# A minibinder against a Myxococcaceae HTH iclR-type domain-containing protein

The starting design was an acidic, 89-residue minibinder with one helix and five strands, set against an arginine-rich HTH iclR-type domain-containing protein from Myxococcaceae.

Target: MCNPWRMSMKALGTLESKIERLVHEHLVEQQRLVKAAVERAFSVLAPAPSVAMQRRGTRVRRSSGALADLAERLLEAVQECPGETMAALAARVGEKPRALHRPMMRLKQEGRVRRAGERNATRYFPM

Starting design: SEDELVDDIVDYVIYQADLPDLDTITDEYSSIDADGDLVWYRSLTDEDGNVVQMLIVNYAEDSFRVYYRYESSSGEEQVGIMDVTEDDL

Computed backbone of the complex, before any changes:
Amino acid sequence: MCNPWRMSMKALGTLESKIERLVHEHLVEQQRLVKAAVERAFSVLAPAPSVAMQRRGTRVRRSSGALADLAERLLEAVQECPGETMAALAARVGEKPRALHRPMMRLKQEGRVRRAGERNATRYFPM
Amino acid sequence: SEDELVDDIVDYVIYQADLPDLDTITDEYSSIDADGDLVWYRSLTDEDGNVVQMLIVNYAEDSFRVYYRYESSSGEEQVGIMDVTEDDL
Repeated sequence: MCNPWRMSMKALGTLESKIERLVHEHLVEQQRLVKAAVERAFSVLAPAPSVAMQRRGTRVRRSSGALADLAERLLEAVQECPGETMAALAARVGEKPRALHRPMMRLKQEGRVRRAGERNATRYFPM
Repeated sequence: SEDELVDDIVDYVIYQADLPDLDTITDEYSSIDADGDLVWYRSLTDEDGNVVQMLIVNYAEDSFRVYYRYESSSGEEQVGIMDVTEDDL
């Protein structure tokens, strides 16, 4: 009952290619559905600007000076405790996690930290 | 405050979606949808010309659904839907 050709390397590679194609087709369809849902949301939920809207002028989000100081404190915490979550790092820095998202993004953009994982399970490492 | 909460949600989404730090809000408003839920709109950009638009629906006391569409200055697009809670922030 041993047939070395029952699952040849060509047949196995062909199966892998079919699976890869099916996964790709599913991901493309999923992305199409998300895009359609987002476009519907903007068309329905973003009413005409002239109707009862509270508009404000252009503004810059949060001071860059305080951001730089906080980013350096955060980097020190990442260097001391590699592989910790944002919640753990926030506790060490003495800040709320919500205050650290932009500082962390700055460090990542500067190539000084990297992250692995998703959402609140994301872990941070020095580069 | 409400403005601080919405800014925190925007920061979280930019961070989670791995978008550039779009530091300038170019348009913002609030409204109420057909279900009576609060909705916030934000359009943000940076000096490079990247743009994101967000609609934030407060569908439960501590829960938000964020619809976003991003376009880079080079024309790269990213679109998504993200559920955020106050505990995520």

The binder's helix lay against the target's His101, Met104 and Met105, its first strand paired with the target's loop at Arg59 and Arg61, and its sheet covered the target's Val38, Phe42 and Leu45. All structures and effects here are computed predictions, not measurements, and real binding may differ.

Each trial mutated the parent, the best design so far. Mutated residues are the binder's, and the partners they touch are the target's.

## Trial 1: positions 69 and 86

This trial put tyrosine in place of Arg69, which rested on Phe42 from the fourth strand, and proline in place of Glu86, a loop residue grazing Arg98. Predicted affinity was about the same, and the parent stayed. Tyr69 only brushed Val38 and Phe42, and Pro86 had no lasting partner.

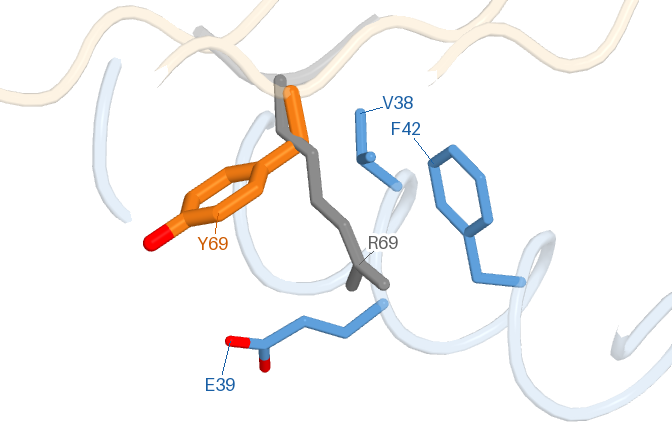
Tyrosine (orange) in place of Arg69 (gray), with the target's Val38, Glu39 and Phe42 (blue). Dashes in these pictures mark polar contacts in a single prediction; the text counts only contacts that most of the models share.

## Trial 2: position 12

Phenylalanine went in place of Tyr12, a helix residue lying against His101. The design ranked level with the parent and was set aside. Phe12 kept that contact, suggesting that the hydroxyl mattered little.

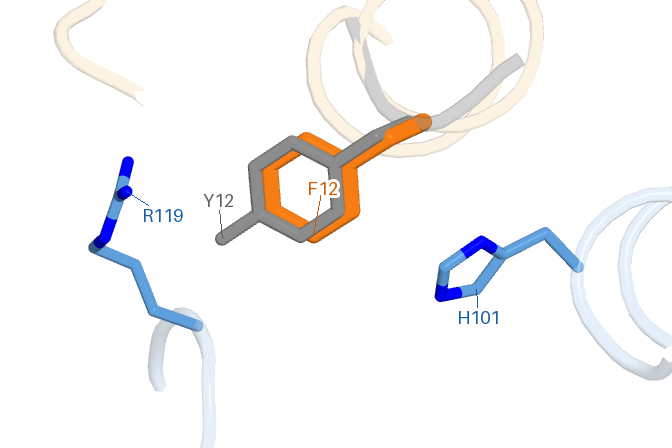
Phenylalanine in place of Tyr12, with the target's His101 and Arg119.

## Trial 3: position 15

The mutation was leucine in place of Tyr15. This helix residue touched His101, Met104, Met105, Arg115 and Tyr124, hydrogen-bonding to Tyr124 and, through its backbone, to Arg115. The design was predicted to bind more tightly and became the parent.

Leu15 kept the first three contacts and the backbone bond, while the binder's Gln16 and Asp21 gained backbone bonds to the target's Arg115 and Gln109. A smaller hydrophobic side chain may have let the helix settle better.

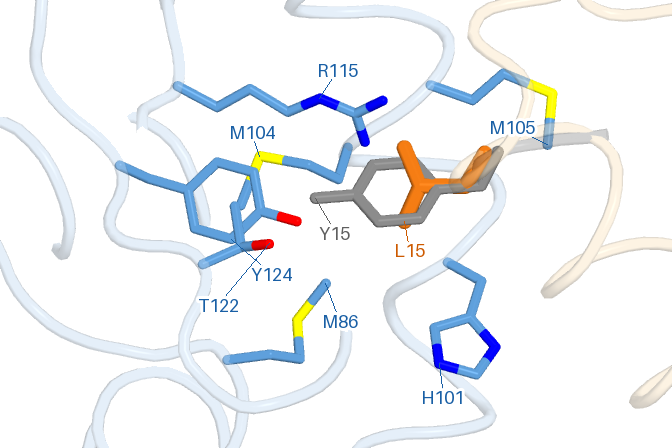
Leucine in place of Tyr15, with the target's His101, Met104, Met105, Arg115 and Tyr124.

## Trial 4: positions 25 and 86

Valine went in place of Ile25, which paired backbones with Arg59 and lay against Arg59 and Arg61, and leucine in place of Glu86, which grazed Arg98. Predicted affinity hardly moved, so neither was kept. Val25 preserved the first strand's contacts, and Leu86 found no stable partner.

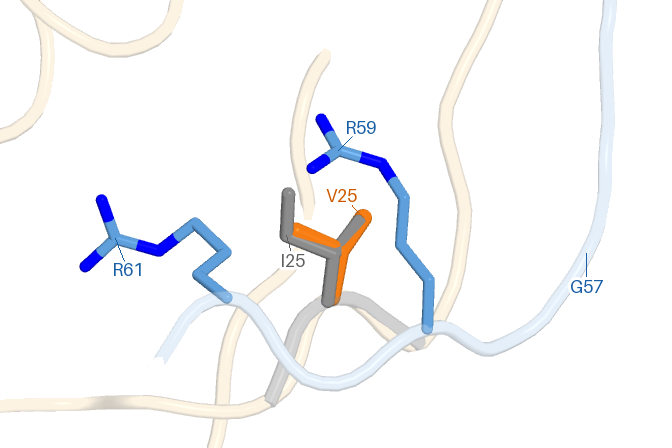
Valine in place of Ile25, with the target's Gly57, Arg59 and Arg61.

## Trial 5: positions 31 and 81

The mutations were tyrosine in place of Ser31, against Pro47 in the first strand, and leucine in place of Ile81, against Val38 in the fifth. The design ranked about the same, leaving the parent in place. Tyr31 reached Leu45, but Leu81 merely skimmed Val34, so gains and losses may have cancelled.

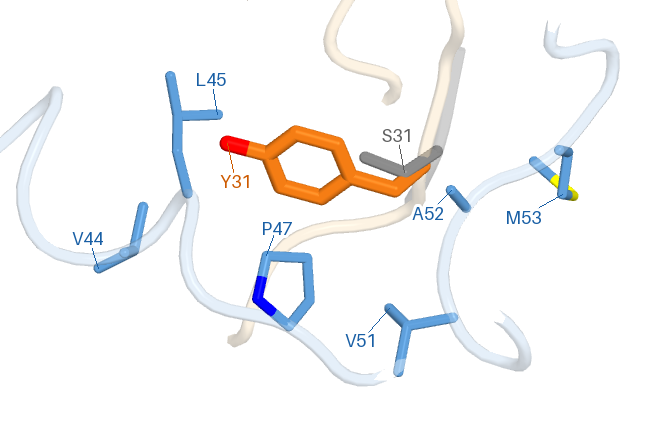
Tyrosine in place of Ser31, with the target's Leu45, Pro47 and Met53.

## Trial 6: positions 31 and 84

Tyrosine in place of Ser31, the neighbor of Pro47, came with aspartate in place of Val84, a fifth-strand residue grazing Arg119. Predicted affinity was similar, and both were dropped. Tyr31 touched Pro47 and Leu45, hydrogen-bonding to the latter's backbone, and Asp84 formed a salt bridge with Arg119. The binder's Leu15 lost the target's Met105, possibly offsetting these gains.

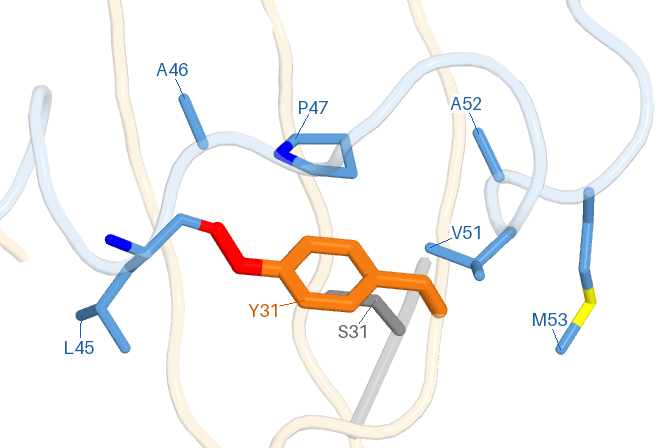
Tyrosine in place of Ser31, with the target's Leu45, Ala46 and Pro47.

## Trial 7: positions 15 and 53

Isoleucine went in place of Leu15, which touched His101, Met104 and Met105, and arginine in place of Gln53, on Phe42 in the third strand. The design was expected to be a far weaker binder and was discarded.

Ile15 lost His101, while Arg53 still touched Phe42. Isoleucine's branching near the backbone may fit this helix poorly, and added positive charge may be unwelcome on so basic a target. The trial could not separate the two.

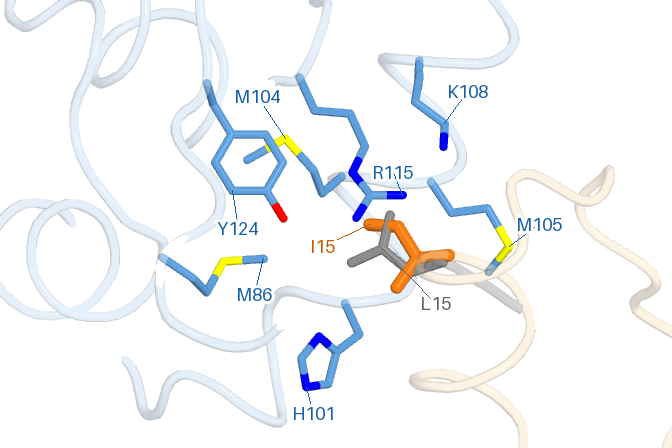
Isoleucine in place of Leu15, with the target's His101, Met104 and Met105.

## Trial 8: position 12

This trial put aspartate in place of Tyr12, the ring against His101. The mutation was predicted to weaken binding and was not kept. Asp12 still touched His101, so the contacts alone gave no explanation. Since phenylalanine was tolerated, a ring may cover the histidine better than a small charged group.

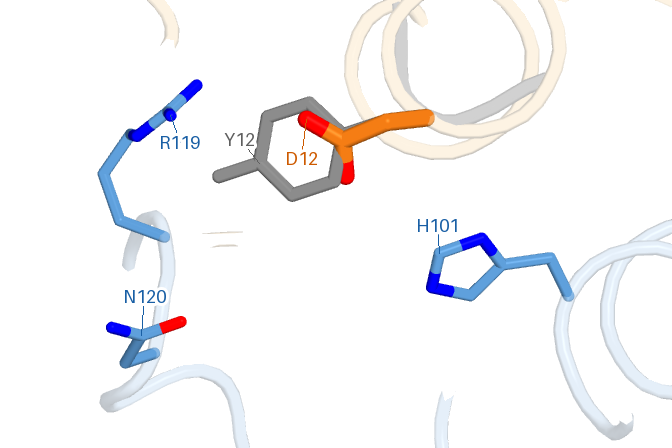
Aspartate in place of Tyr12, with the target's His101, Arg119 and Asn120.

## Trial 9: positions 22 and 55

Phenylalanine went in place of both Leu22, a loop residue whose backbone bonded to Arg61, and Leu55, which met Phe42 and Leu45 from the third strand. Predicted affinity was higher, and both mutations entered the parent.

Phe22 kept the backbone bond. Phe55 added Ala46 to its partners, and the binder's Val57 reached the target's Leu45. Fuller coverage of this hydrophobic patch was a plausible cause, though neither mutation was tried alone.

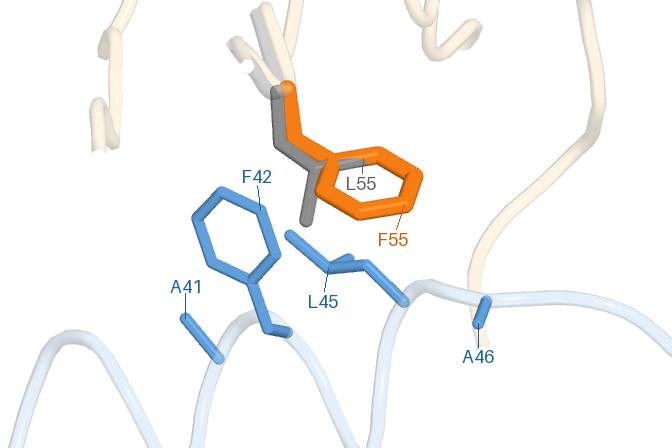
Phenylalanine in place of Leu55, with the target's Ala41, Phe42, Leu45 and Ala46.

## Trial 10: positions 30 and 79

The mutations were tyrosine in place of Ser30, hydrogen-bonded to the Met53 backbone, and aspartate in place of Val79, which touched Val34, Lys35 and Val38 from the fifth strand. The design ranked alongside the parent without replacing it. Tyr30 kept the backbone pairing and lay against Met53 and Gln54. Asp79 lost Val34 but formed a salt bridge with Lys35, perhaps an even trade.

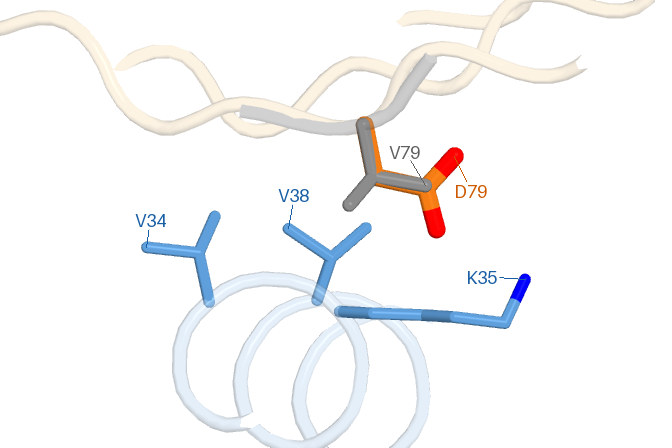
Aspartate in place of Val79, with the target's Val34, Lys35 and Val38.

## Trial 11: positions 88 and 89

In the binder's tail, valine went in place of Asp88, which bonded to Arg119 and Asn120, and phenylalanine in place of Leu89, which skimmed Pro97, Arg98 and His101. The design was predicted to bind more weakly and was dropped. Val88 had no steady partner, and Phe89 remained marginal. The lost salt bridge to Arg119 was a likely, though unisolated, cause.

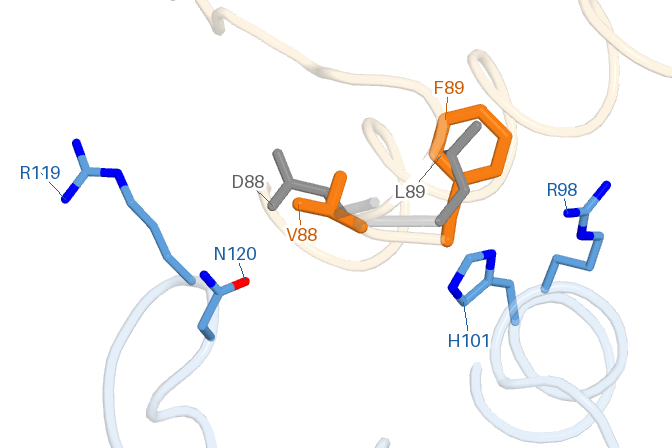
Valine in place of Asp88 and phenylalanine in place of Leu89, with the target's Arg98, His101, Arg119 and Asn120.

## Trial 12: position 21

Tryptophan went in place of Asp21, a loop residue with a salt bridge to Arg102, a contact with Met105 and a backbone bond to Gln109. Predicted affinity was much lower, and the parent stood.

Trp21 lay against Arg61 and Arg102 but made none of those earlier interactions, and the binder's Asp83 and Asp88 lost their bonds to the target's Arg119. A bulky neutral ring probably suited this basic site poorly.

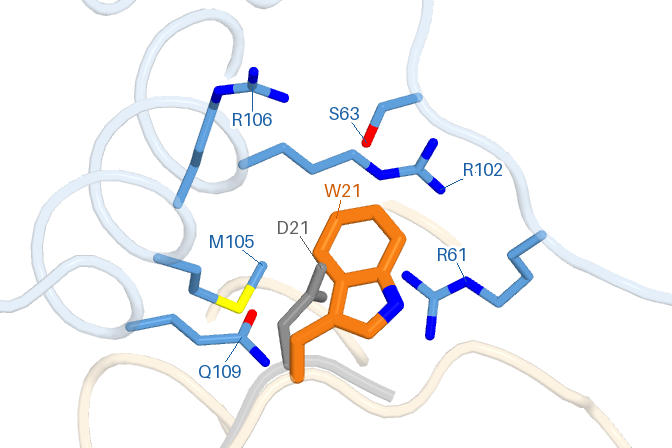
Tryptophan in place of Asp21, with the target's Arg61, Arg102, Met105 and Gln109.

## Trial 13: position 18

The mutation was phenylalanine in place of Asp18, a loop residue forming a salt bridge with Lys108. The design ranked lower and was set aside. Phe18 leaned on Arg115 instead, and the binder's Gln16 lost its backbone bond to that arginine. Ring packing apparently could not replace the charge pair.

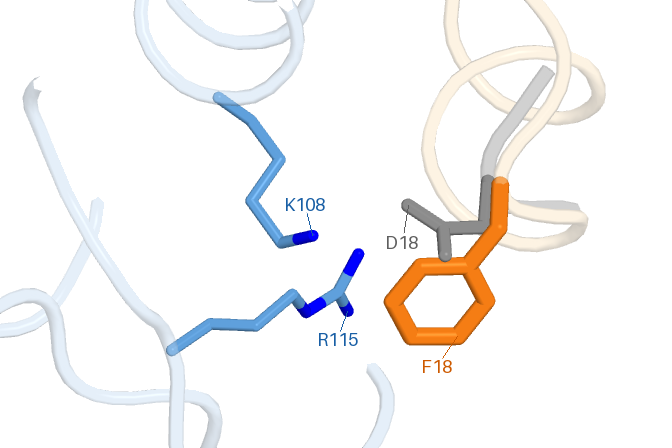
Phenylalanine in place of Asp18, with the target's Lys108 and Arg115.

## Trial 14: positions 28 and 79

Threonine went in place of Glu28, which formed salt bridges with Arg56 and Arg59 and paired backbones with Arg56. Tyrosine went in place of Val79, against Val34, Lys35 and Val38. Together they were predicted to weaken binding, and neither was kept.

Thr28 only grazed the target's loop, and Tyr79 lost Val34. The first strand probably loosened without its glutamate, although the tyrosine may also have contributed.

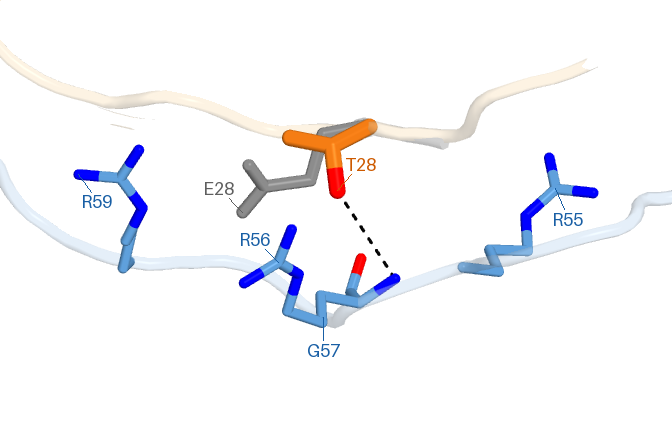
Threonine in place of Glu28, with the target's Arg55, Arg56 and Arg59.

## Trial 15: positions 69 and 88

This trial put glutamate in place of both Arg69, on Phe42, and Asp88, bonded to Arg119 and Asn120. The design was expected to be a stronger binder and became the parent.

Glu69 still touched the target's Phe42, now joined by the binder's Tyr67. Glu88 kept the Arg119 salt bridge but lost Asn120. These small changes explained little. Greater negative charge may have helped against the basic target, but neither mutation was isolated.

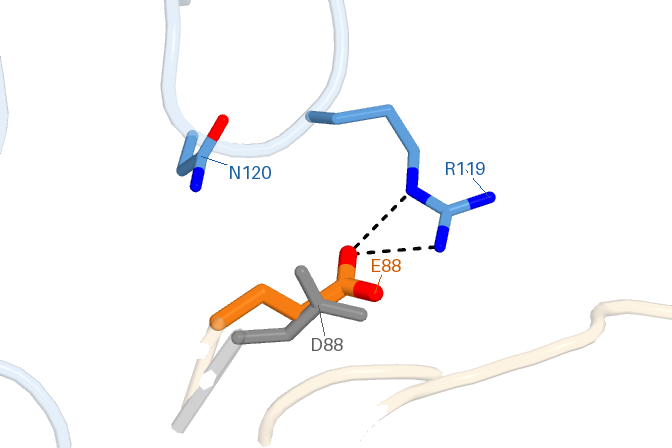
Glutamate in place of Asp88, with the target's Arg119 and Asn120.

## Trial 16: positions 20 and 25

Tyrosine went in place of both Pro20, a loop residue brushing Met105 and Gln109, and Ile25, against Arg59 and Arg61. Predicted affinity was essentially unchanged, and the parent was retained. Tyr20 rested on Gln109, and Tyr25 kept isoleucine's contacts, including the backbone pairing, which may matter more there than side-chain size.

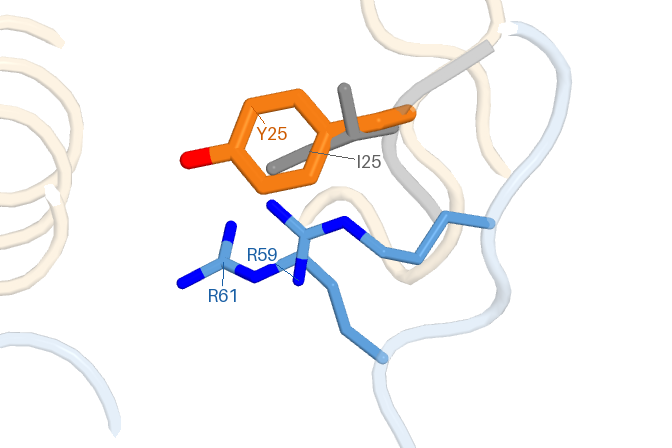
Tyrosine in place of Ile25, with the target's Arg59 and Arg61.

## Trial 17: positions 14 and 89

The mutations were tryptophan in place of Ile14, a helix residue on Met105, and aspartate in place of Leu89, which lay against Arg98. The design was predicted to bind far more weakly and was discarded.

Trp14 still touched Met105, while Asp89 shifted to Pro97. The binder's Asp7, Asp11 and Gln16 each lost a contact. The large ring may have displaced the helix, or the tail may have missed its leucine.

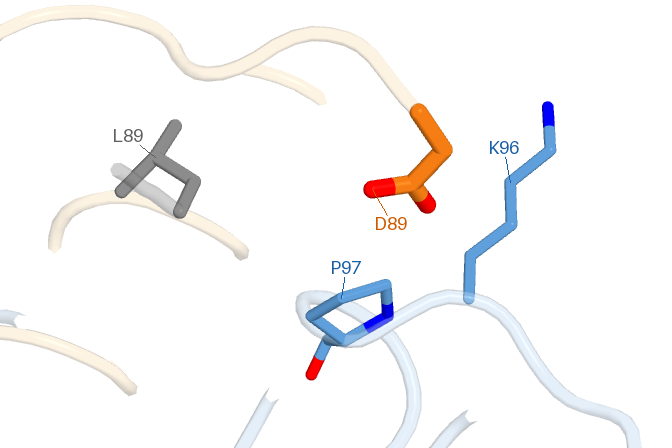
Aspartate in place of Leu89, with the old binder overlaid on the new pose and the target's Lys96 and Pro97.

## The best design

The design from trial 15 ranked highest, far above the start, with a confidently predicted interface. It carried Leu15, Phe22, Phe55, Glu69 and Glu88.

Final design: SEDELVDDIVDYVILQADLPDFDTITDEYSSIDADGDLVWYRSLTDEDGNVVQMFIVNYAEDSFRVYYEYESSSGEEQVGIMDVTEDEL

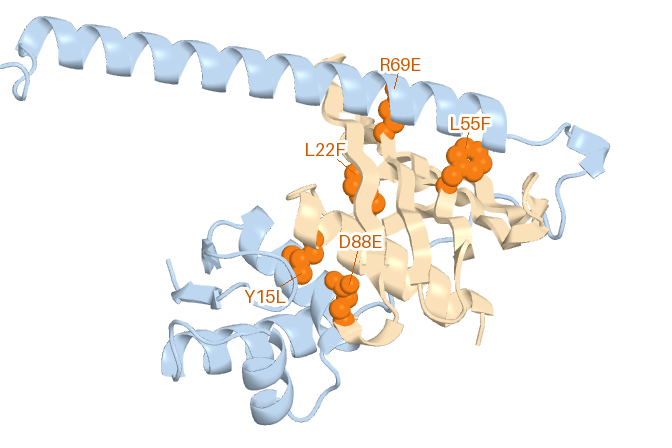
The final complex, with the target pale blue, the binder pale orange and the changed side chains as orange spheres.

## What this target wants

The predictions favored hydrophobic side chains at two sites. Against the target's His101, Met104 and Met105, the binder did best with leucine at 15 and an aromatic ring at 12. Against the target's Phe42, Leu45 and Ala46, they favored phenylalanine at 55, introduced together with Phe22.

Around these sites they favored acids: binder position 18 facing the target's Lys108, 21 facing Arg102, 28 facing Arg56 and Arg59, and 88 facing Arg119. The binder's first strand paired backbones with the target's loop, and position 25 tolerated several sizes.

The predictions argued against replacing the acids at 18 or 21 with aromatic rings, and against aspartate at 12. On evidence from paired mutations only, they also discouraged removing the acid at 28 or 88, and combining Ile15 with Arg53 or Trp14 with Asp89.